# Minibinder mutations against a DNA-binding ferritin-like protein

The target is the DNA-binding ferritin-like protein (oxidative damage protectant) from Hyphomicrobiales.

Target sequence: MAKTALAAQPANENPNTGLNQKSRSKLAEDLGKVLGDTYTLLVKTHVYHWNVVGPVFLPLHELTEQHYKNLFQAADDIAERIRALGYPTPLSFEKLESMTQLNEETSKRSAQEMVKHLIADHEEMARRIRSITASAAEDEDFVTHDLLNGRLAFHEKAIWMLGAIVA

Starting binder: FFRILRNAFESDEDFDDYKRRLNAAYERLLAEAGDDYLSPFRALHQAMWIALEELERILRRARRRRRS

Predicted structure:
Amino acid sequence: MAKTALAAQPANENPNTGLNQKSRSKLAEDLGKVLGDTYTLLVKTHVYHWNVVGPVFLPLHELTEQHYKNLFQAADDIAERIRALGYPTPLSFEKLESMTQLNEETSKRSAQEMVKHLIADHEEMARRIRSITASAAEDEDFVTHDLLNGRLAFHEKAIWMLGAIVA
Amino acid sequence: FFRILRNAFESDEDFDDYKRRLNAAYERLLAEAGDDYLSPFRALHQAMWIALEELERILRRARRRRRS
Repeated sequence: MAKTALAAQPANENPNTGLNQKSRSKLAEDLGKVLGDTYTLLVKTHVYHWNVVGPVFLPLHELTEQHYKNLFQAADDIAERIRALGYPTPLSFEKLESMTQLNEETSKRSAQEMVKHLIADHEEMARRIRSITASAAEDEDFVTHDLLNGRLAFHEKAIWMLGAIVA
Repeated sequence: FFRILRNAFESDEDFDDYKRRLNAAYERLLAEAGDDYLSPFRALHQAMWIALEELERILRRARRRRRS
């Protein structure tokens, strides 16, 4: 017999952890936006990893590999937090794609232009994550706050390292 | 992200085939979870990882066709 696909729905939609439903709902929605952006940046970084050519090829190839591996793990961590807050995660690639606010336009570009676009995406995510993690702290969601501070640190370091390669 | 991936391919047909393989990997991983707890997101996420790991080969073949 076919099994029902209920795994994306948490068994306990109202966890009693000291966070009210309004806070959990708002933070889960905001984490969904971060998840979509994280996924889009993961894909863009991976595509650039394979497409880069020119004098900075080796350092950029290696750095973007480190970045997409980090982004891949981050997507799982963010999705787990959404579920822990009592909310479902996306069930299709189309839904996941609909959740991004990052610019998805890519064309063939120089290594310098690729880096400029990646930096801009990291900067935009850093600004959004900074706002969300502040809200998490206000709601006393210290677990989400801690998760997002780690993401913020990653994005800010990525901006610095990418910029240094093409300086 | 599908627009980003589309731009890595020379034709809509090649991209459509890539998407079909991505979704097939997702369906396979979902089915392989057996009778136990199933995490559709993790199946979807792992399918994307597989697709992205194979992307180098796809892009290398496209670069060879352009040079010839």

None of these binders has been made or assayed; all structures and binding effects are computed.

## 1. Phe1Val/His45Phe

Predicted affinity for Phe1Val/His45Phe: severely compromised against the starting baseline. The mutant cannot be placed reliably on the target. In the baseline, binder Phe1 lies among target Tyr39, Val43, Phe93 and Leu96, while binder His45 hydrogen-bonds to target Tyr39 and the Phe72 backbone. Valine fills less space and phenylalanine cannot form those bonds, so either mutation could be responsible.

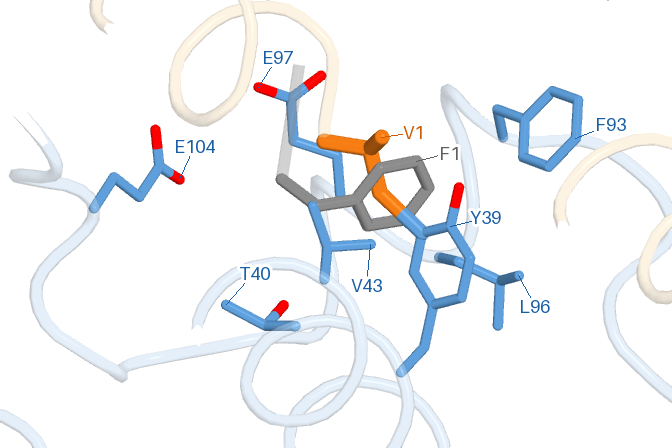
Phe1Val near target Tyr39, Val43, Phe93 and Leu96, with the old side chain gray, the new one orange and target residues blue. Only one of the repeated predictions is pictured each time, with dashes for its possible hydrogen bonds; the text counts only contacts that most of the models share.

## 2. Ala8Gln/Trp49Ser

Following Ala8Gln/Trp49Ser, modelled affinity increases, and this mutant becomes the baseline. In binder helix 1, Ala8 has no lasting contact, whereas Gln8 reaches target Val47 and hydrogen-bonds to Asn51. In helix 3, Ser49 keeps the tryptophan's contact with target Phe72 but gives up Tyr68. The new hydrogen bond plausibly helps, though neither mutation is tried alone.

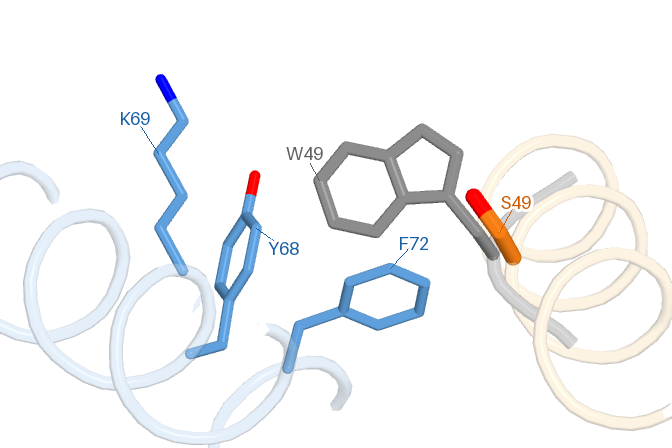
Trp49Ser beside target Tyr68, Lys69 and Phe72.

## 3. Tyr37Asn/Phe41Ile

Relative to the baseline, Tyr37Asn/Phe41Ile is predicted to weaken the association and is dropped. Early in binder helix 3, Asn37 loses the tyrosine's contact with target Arg83. Binder Phe41 spans target Leu35, Ala75, Ala79 and Thr89, of which Ile41 retains only Ala79. The smaller side chains probably leave this patch less well covered.

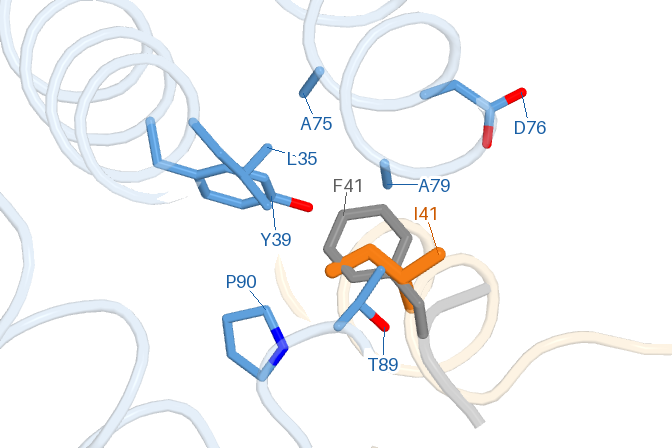
Phe41Ile among target Leu35, Ala75, Ala79 and Thr89.

## 4. Ile4Met

Carrying Ile4Met, the binder is expected to bind far less readily, so isoleucine stays. Methionine at this helix 1 site trades target Lys44 and Val47 for Thr40 and a backbone hydrogen bond to Thr106. Binder Phe1 and Phe2 also lose backbone hydrogen bonds to target Glu104 and Glu97, respectively. Branched isoleucine may seat the N-terminus better than flexible methionine.

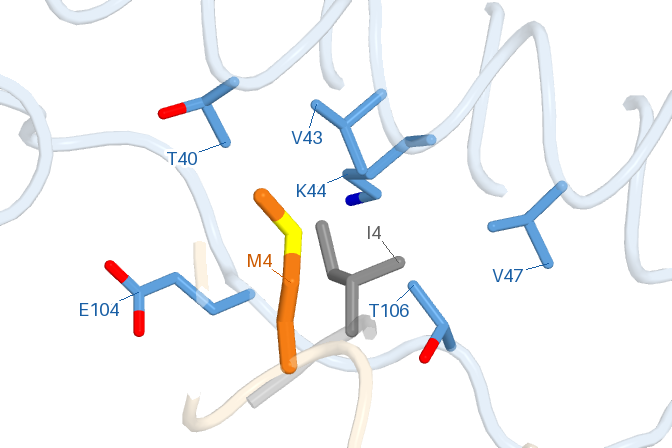
Ile4Met with target Thr40, Val43, Lys44, Val47 and Thr106.

## 5. Gln8Trp

With Gln8Trp, the binder is predicted to bind much less avidly, and the baseline stands. The indole reaches additional target residues, including Tyr48 and Lys108, and hydrogen-bonds to Thr106 instead of Asn51. Binder Phe1 and Arg3 lose their backbone bonds to target Glu104, suggesting that accommodating the ring disturbs the N-terminus.

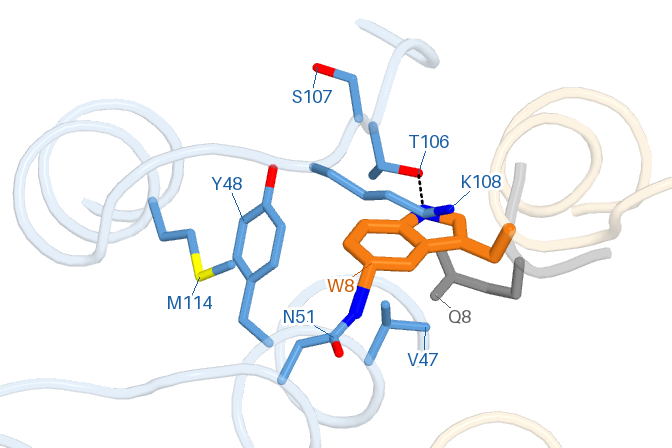
Gln8Trp near target Val47, Tyr48, Asn51, Thr106 and Lys108.

## 6. Met48Pro

Computed affinity for Met48Pro: greatly reduced, so methionine is kept. Binder Met48 rests against target Tyr39 and Phe93, while the mutant has no dependable bound arrangement. Proline lacks a backbone amide hydrogen, so it probably distorts the middle of helix 3 as well as removing hydrophobic contact.

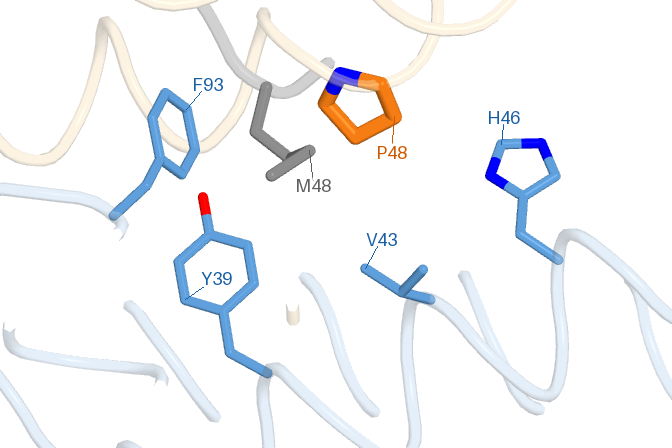
Met48Pro with target Tyr39, Val43, His46 and Phe93.

## 7. Phe1Asn

After Phe1Asn, predicted affinity falls far below the baseline, which is retained. Asparagine leaves the phenylalanine's site among target Tyr39, Val43, Phe93 and Leu96 and only grazes Glu94 and Glu97. Binder Phe2 and Arg3 lose contacts too. The site appears to need a large hydrophobic group, consistent with the earlier valine-containing mutant.

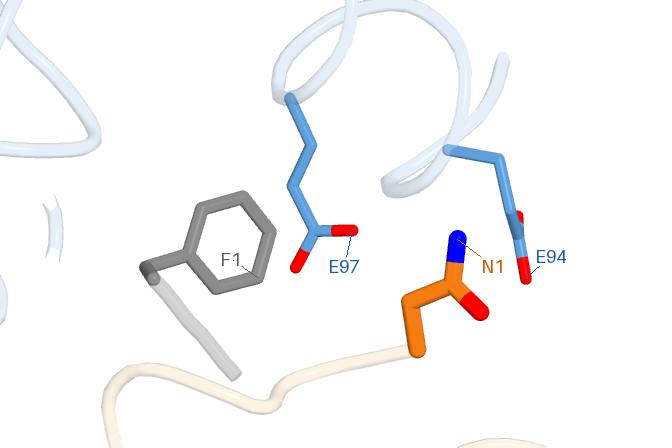
Phe1Asn near target Glu94 and Glu97, with the old binder laid onto the new pose.

## 8. Arg42Lys/Arg63Phe

Arg42Lys/Arg63Phe leaves the modelled association about the same and is not carried forward. On binder helix 3, Lys42 preserves the salt bridge to target Asp76 and adds one to Glu80, so either cation seems to suit this acidic patch. Binder Arg63 only brushes target Trp50, and Phe63 makes no persistent contact.

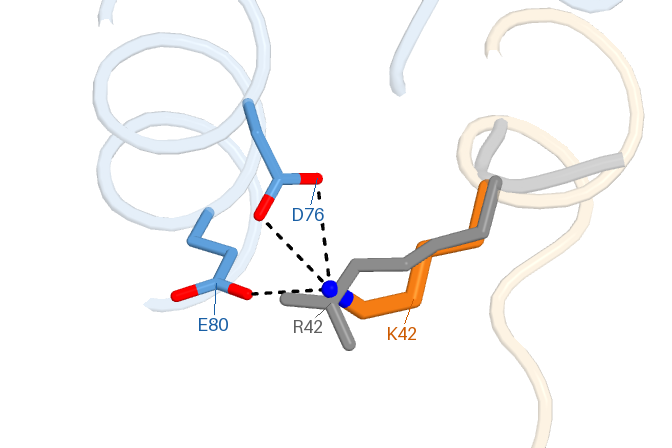
Arg42Lys beside target Asp76 and Glu80.

## 9. Asn23Phe/Leu52Ala

The Asn23Phe/Leu52Ala mutant is expected to bind far less readily and is discarded. No trustworthy complex emerges. In the baseline, Asn23 of helix 2 skims target Phe93 and Glu94, while Leu52 of helix 3 leans on target His46. Alanine may leave a gap, or phenylalanine may crowd the interface; the pairing cannot distinguish these possibilities.

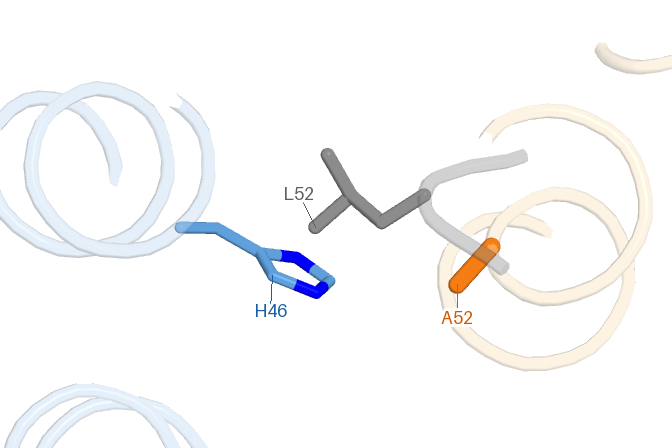
Leu52Ala beside target His46.

## 10. Asn7Asp

With Asn7Asp, the binder may well bind much as before, according to the prediction, and the baseline keeps asparagine. Both side chains hydrogen-bond from helix 1 to target Thr106. Their similar shape and shared ability to accept a hydrogen bond probably explain why the added charge is tolerated.

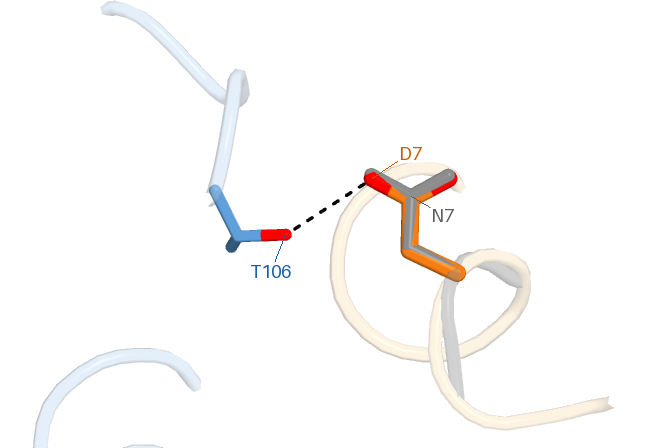
Asn7Asp beside target Thr106.

## 11. Leu44Tyr

Predicted affinity for Leu44Tyr: heavily compromised, so leucine remains. From helix 3, binder Leu44 contacts target Leu91, Ser92 and Phe93. Tyrosine leaves Leu91 and reaches target Tyr39 and Leu96, both of which binder Phe1 loses. The larger ring may therefore compete with the binder's own N-terminal anchor.

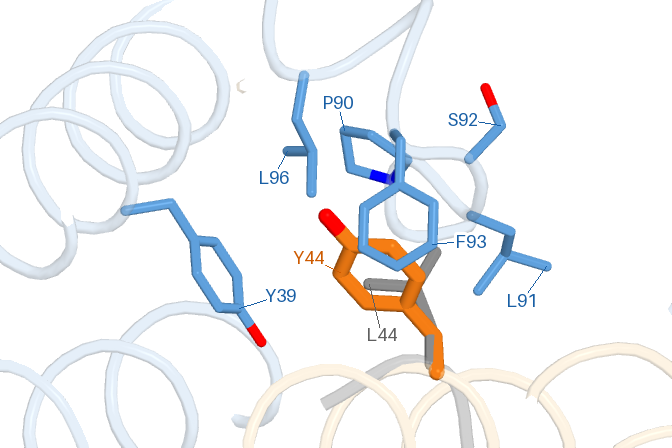
Leu44Tyr among target Tyr39, Leu91, Ser92, Phe93 and Leu96.

## 12. Leu44Val/Glu56Ile

Following Leu44Val/Glu56Ile, computed affinity decreases sharply, and the baseline holds. Binder Val44 keeps target Leu91 and Phe93 but misses Ser92, and binder Tyr26 stops packing against target Leu91. Binder Ile56 meets target Trp50, as glutamate does. Valine may be too short, but these modest contact changes do not explain so large a loss, and either mutation could contribute.

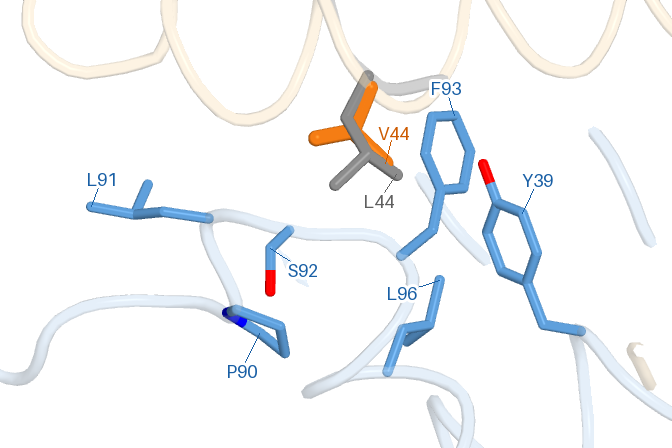
Leu44Val near target Leu91, Ser92 and Phe93.

## 13. Phe41Ser

Against the baseline, Phe41Ser weakens the predicted association and is set aside. Serine loses target Leu35 and Ala75 and scarcely reaches Ala79 and Thr89. This single mutation supports what the isoleucine-containing mutant suggests: the largely nonpolar patch prefers a broad hydrophobic side chain.

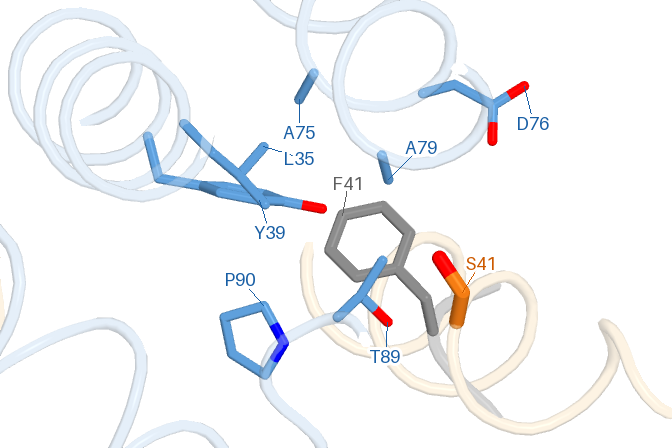
Phe41Ser with target Leu35, Ala75, Ala79 and Thr89.

## 14. Gln8Leu/Leu59Phe

Bearing Gln8Leu/Leu59Phe, the binder is modelled to bind less readily, and neither mutation is kept. Binder Leu8 retains target Val47 and adds Trp50 but cannot hydrogen-bond to Asn51. Late in helix 3, Phe59 keeps the leucine's contact with target Trp50 and adds Asn51. The lost hydrogen bond, also missing in Gln8Trp, is a plausible cause, though Phe59 may share responsibility.

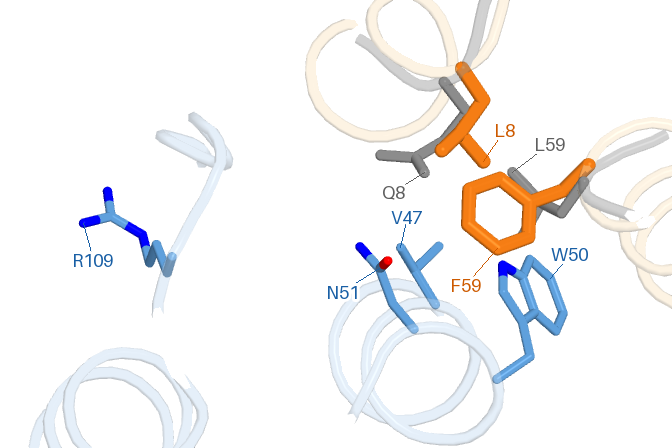
Gln8Leu/Leu59Phe near target Val47, Trp50, Asn51 and Arg109.

## 15. Leu38His/His45Tyr

With Leu38His/His45Tyr, the binder is expected to bind far less avidly, leaving the baseline in place. Its position on the target becomes uncertain. In baseline helix 3, Leu38 lies against target Glu80 and Arg83, and His45 bridges target Tyr39 and the Phe72 backbone. Both mutants replacing His45 lose a defined pose, hinting that its compact, polar ring matters, although each carries another mutation.

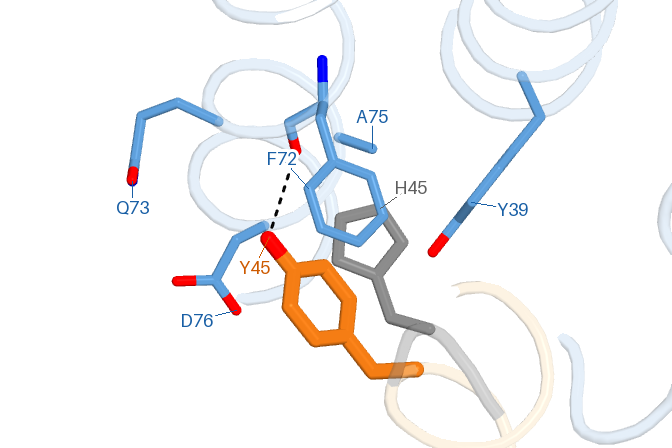
His45Tyr among target Tyr39, Phe72, Ala75 and Asp76.

## 16. Pro40Gln

Predicted affinity for Pro40Gln: improved, making this mutant the baseline. Glutamine contacts target Leu91, as proline does. Elsewhere, binder Leu30 gains target Thr4 and Ala5, and binder Tyr37 gains target Pro88. Replacing proline may let the start of helix 3 and neighbouring helix 2 settle closer to these target loops.

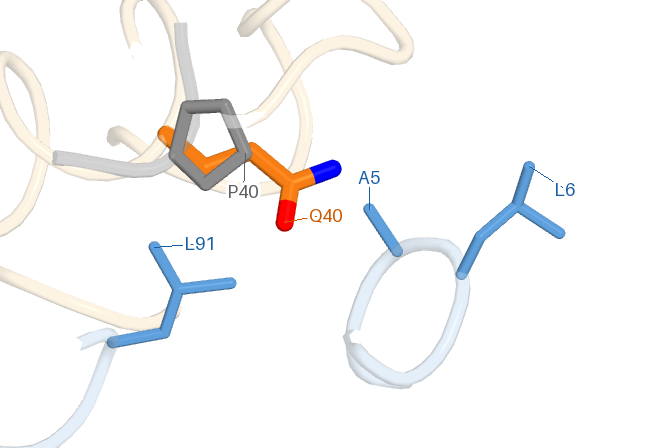
Pro40Gln near target Ala5, Leu6 and Leu91.

## The resulting design and the target's preferences

The best design is Ala8Gln/Pro40Gln/Trp49Ser, with a confidently modelled interface and predicted binding far better than the starting binder's.

Final binder: FFRILRNQFESDEDFDDYKRRLNAAYERLLAEAGDDYLSQFRALHQAMSIALEELERILRRARRRRRS

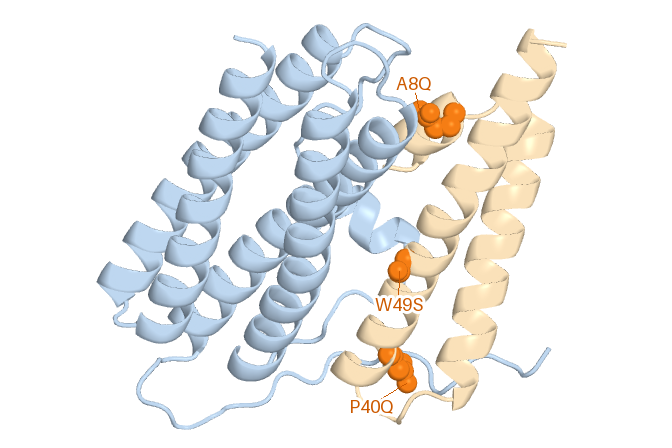
The whole final complex, target pale blue and binder pale orange, with the side chains from Ala8Gln/Pro40Gln/Trp49Ser as orange spheres.

The predictions favor closely fitted hydrophobic side chains around target Tyr39, Val43 and Phe93. On the binder, that means phenylalanine at position 1, branched isoleucine at 4, leucine at 44 and helix-compatible methionine at 48. Binder Phe41 covers the adjoining patch at target Leu35, Ala75 and Ala79. Binder Tyr37 and Leu52 seem worth retaining, though they are changed only in paired mutations.

The favored polar contacts also rest partly or wholly on paired mutations: binder His45 to target Tyr39 and the Phe72 backbone, and binder Gln8 to target Asn51. Binder position 42 accepts arginine or lysine opposite target Asp76, position 7 accepts asparagine or aspartate, and position 49 can be as small as serine.

The predictions disfavor proline at binder positions 40 and 48, small polar residues at 1 and 41, methionine at 4, and bulky aromatics at 8 and 44. Extra contacts appear to be a poor trade when they disturb the binder's N-terminus.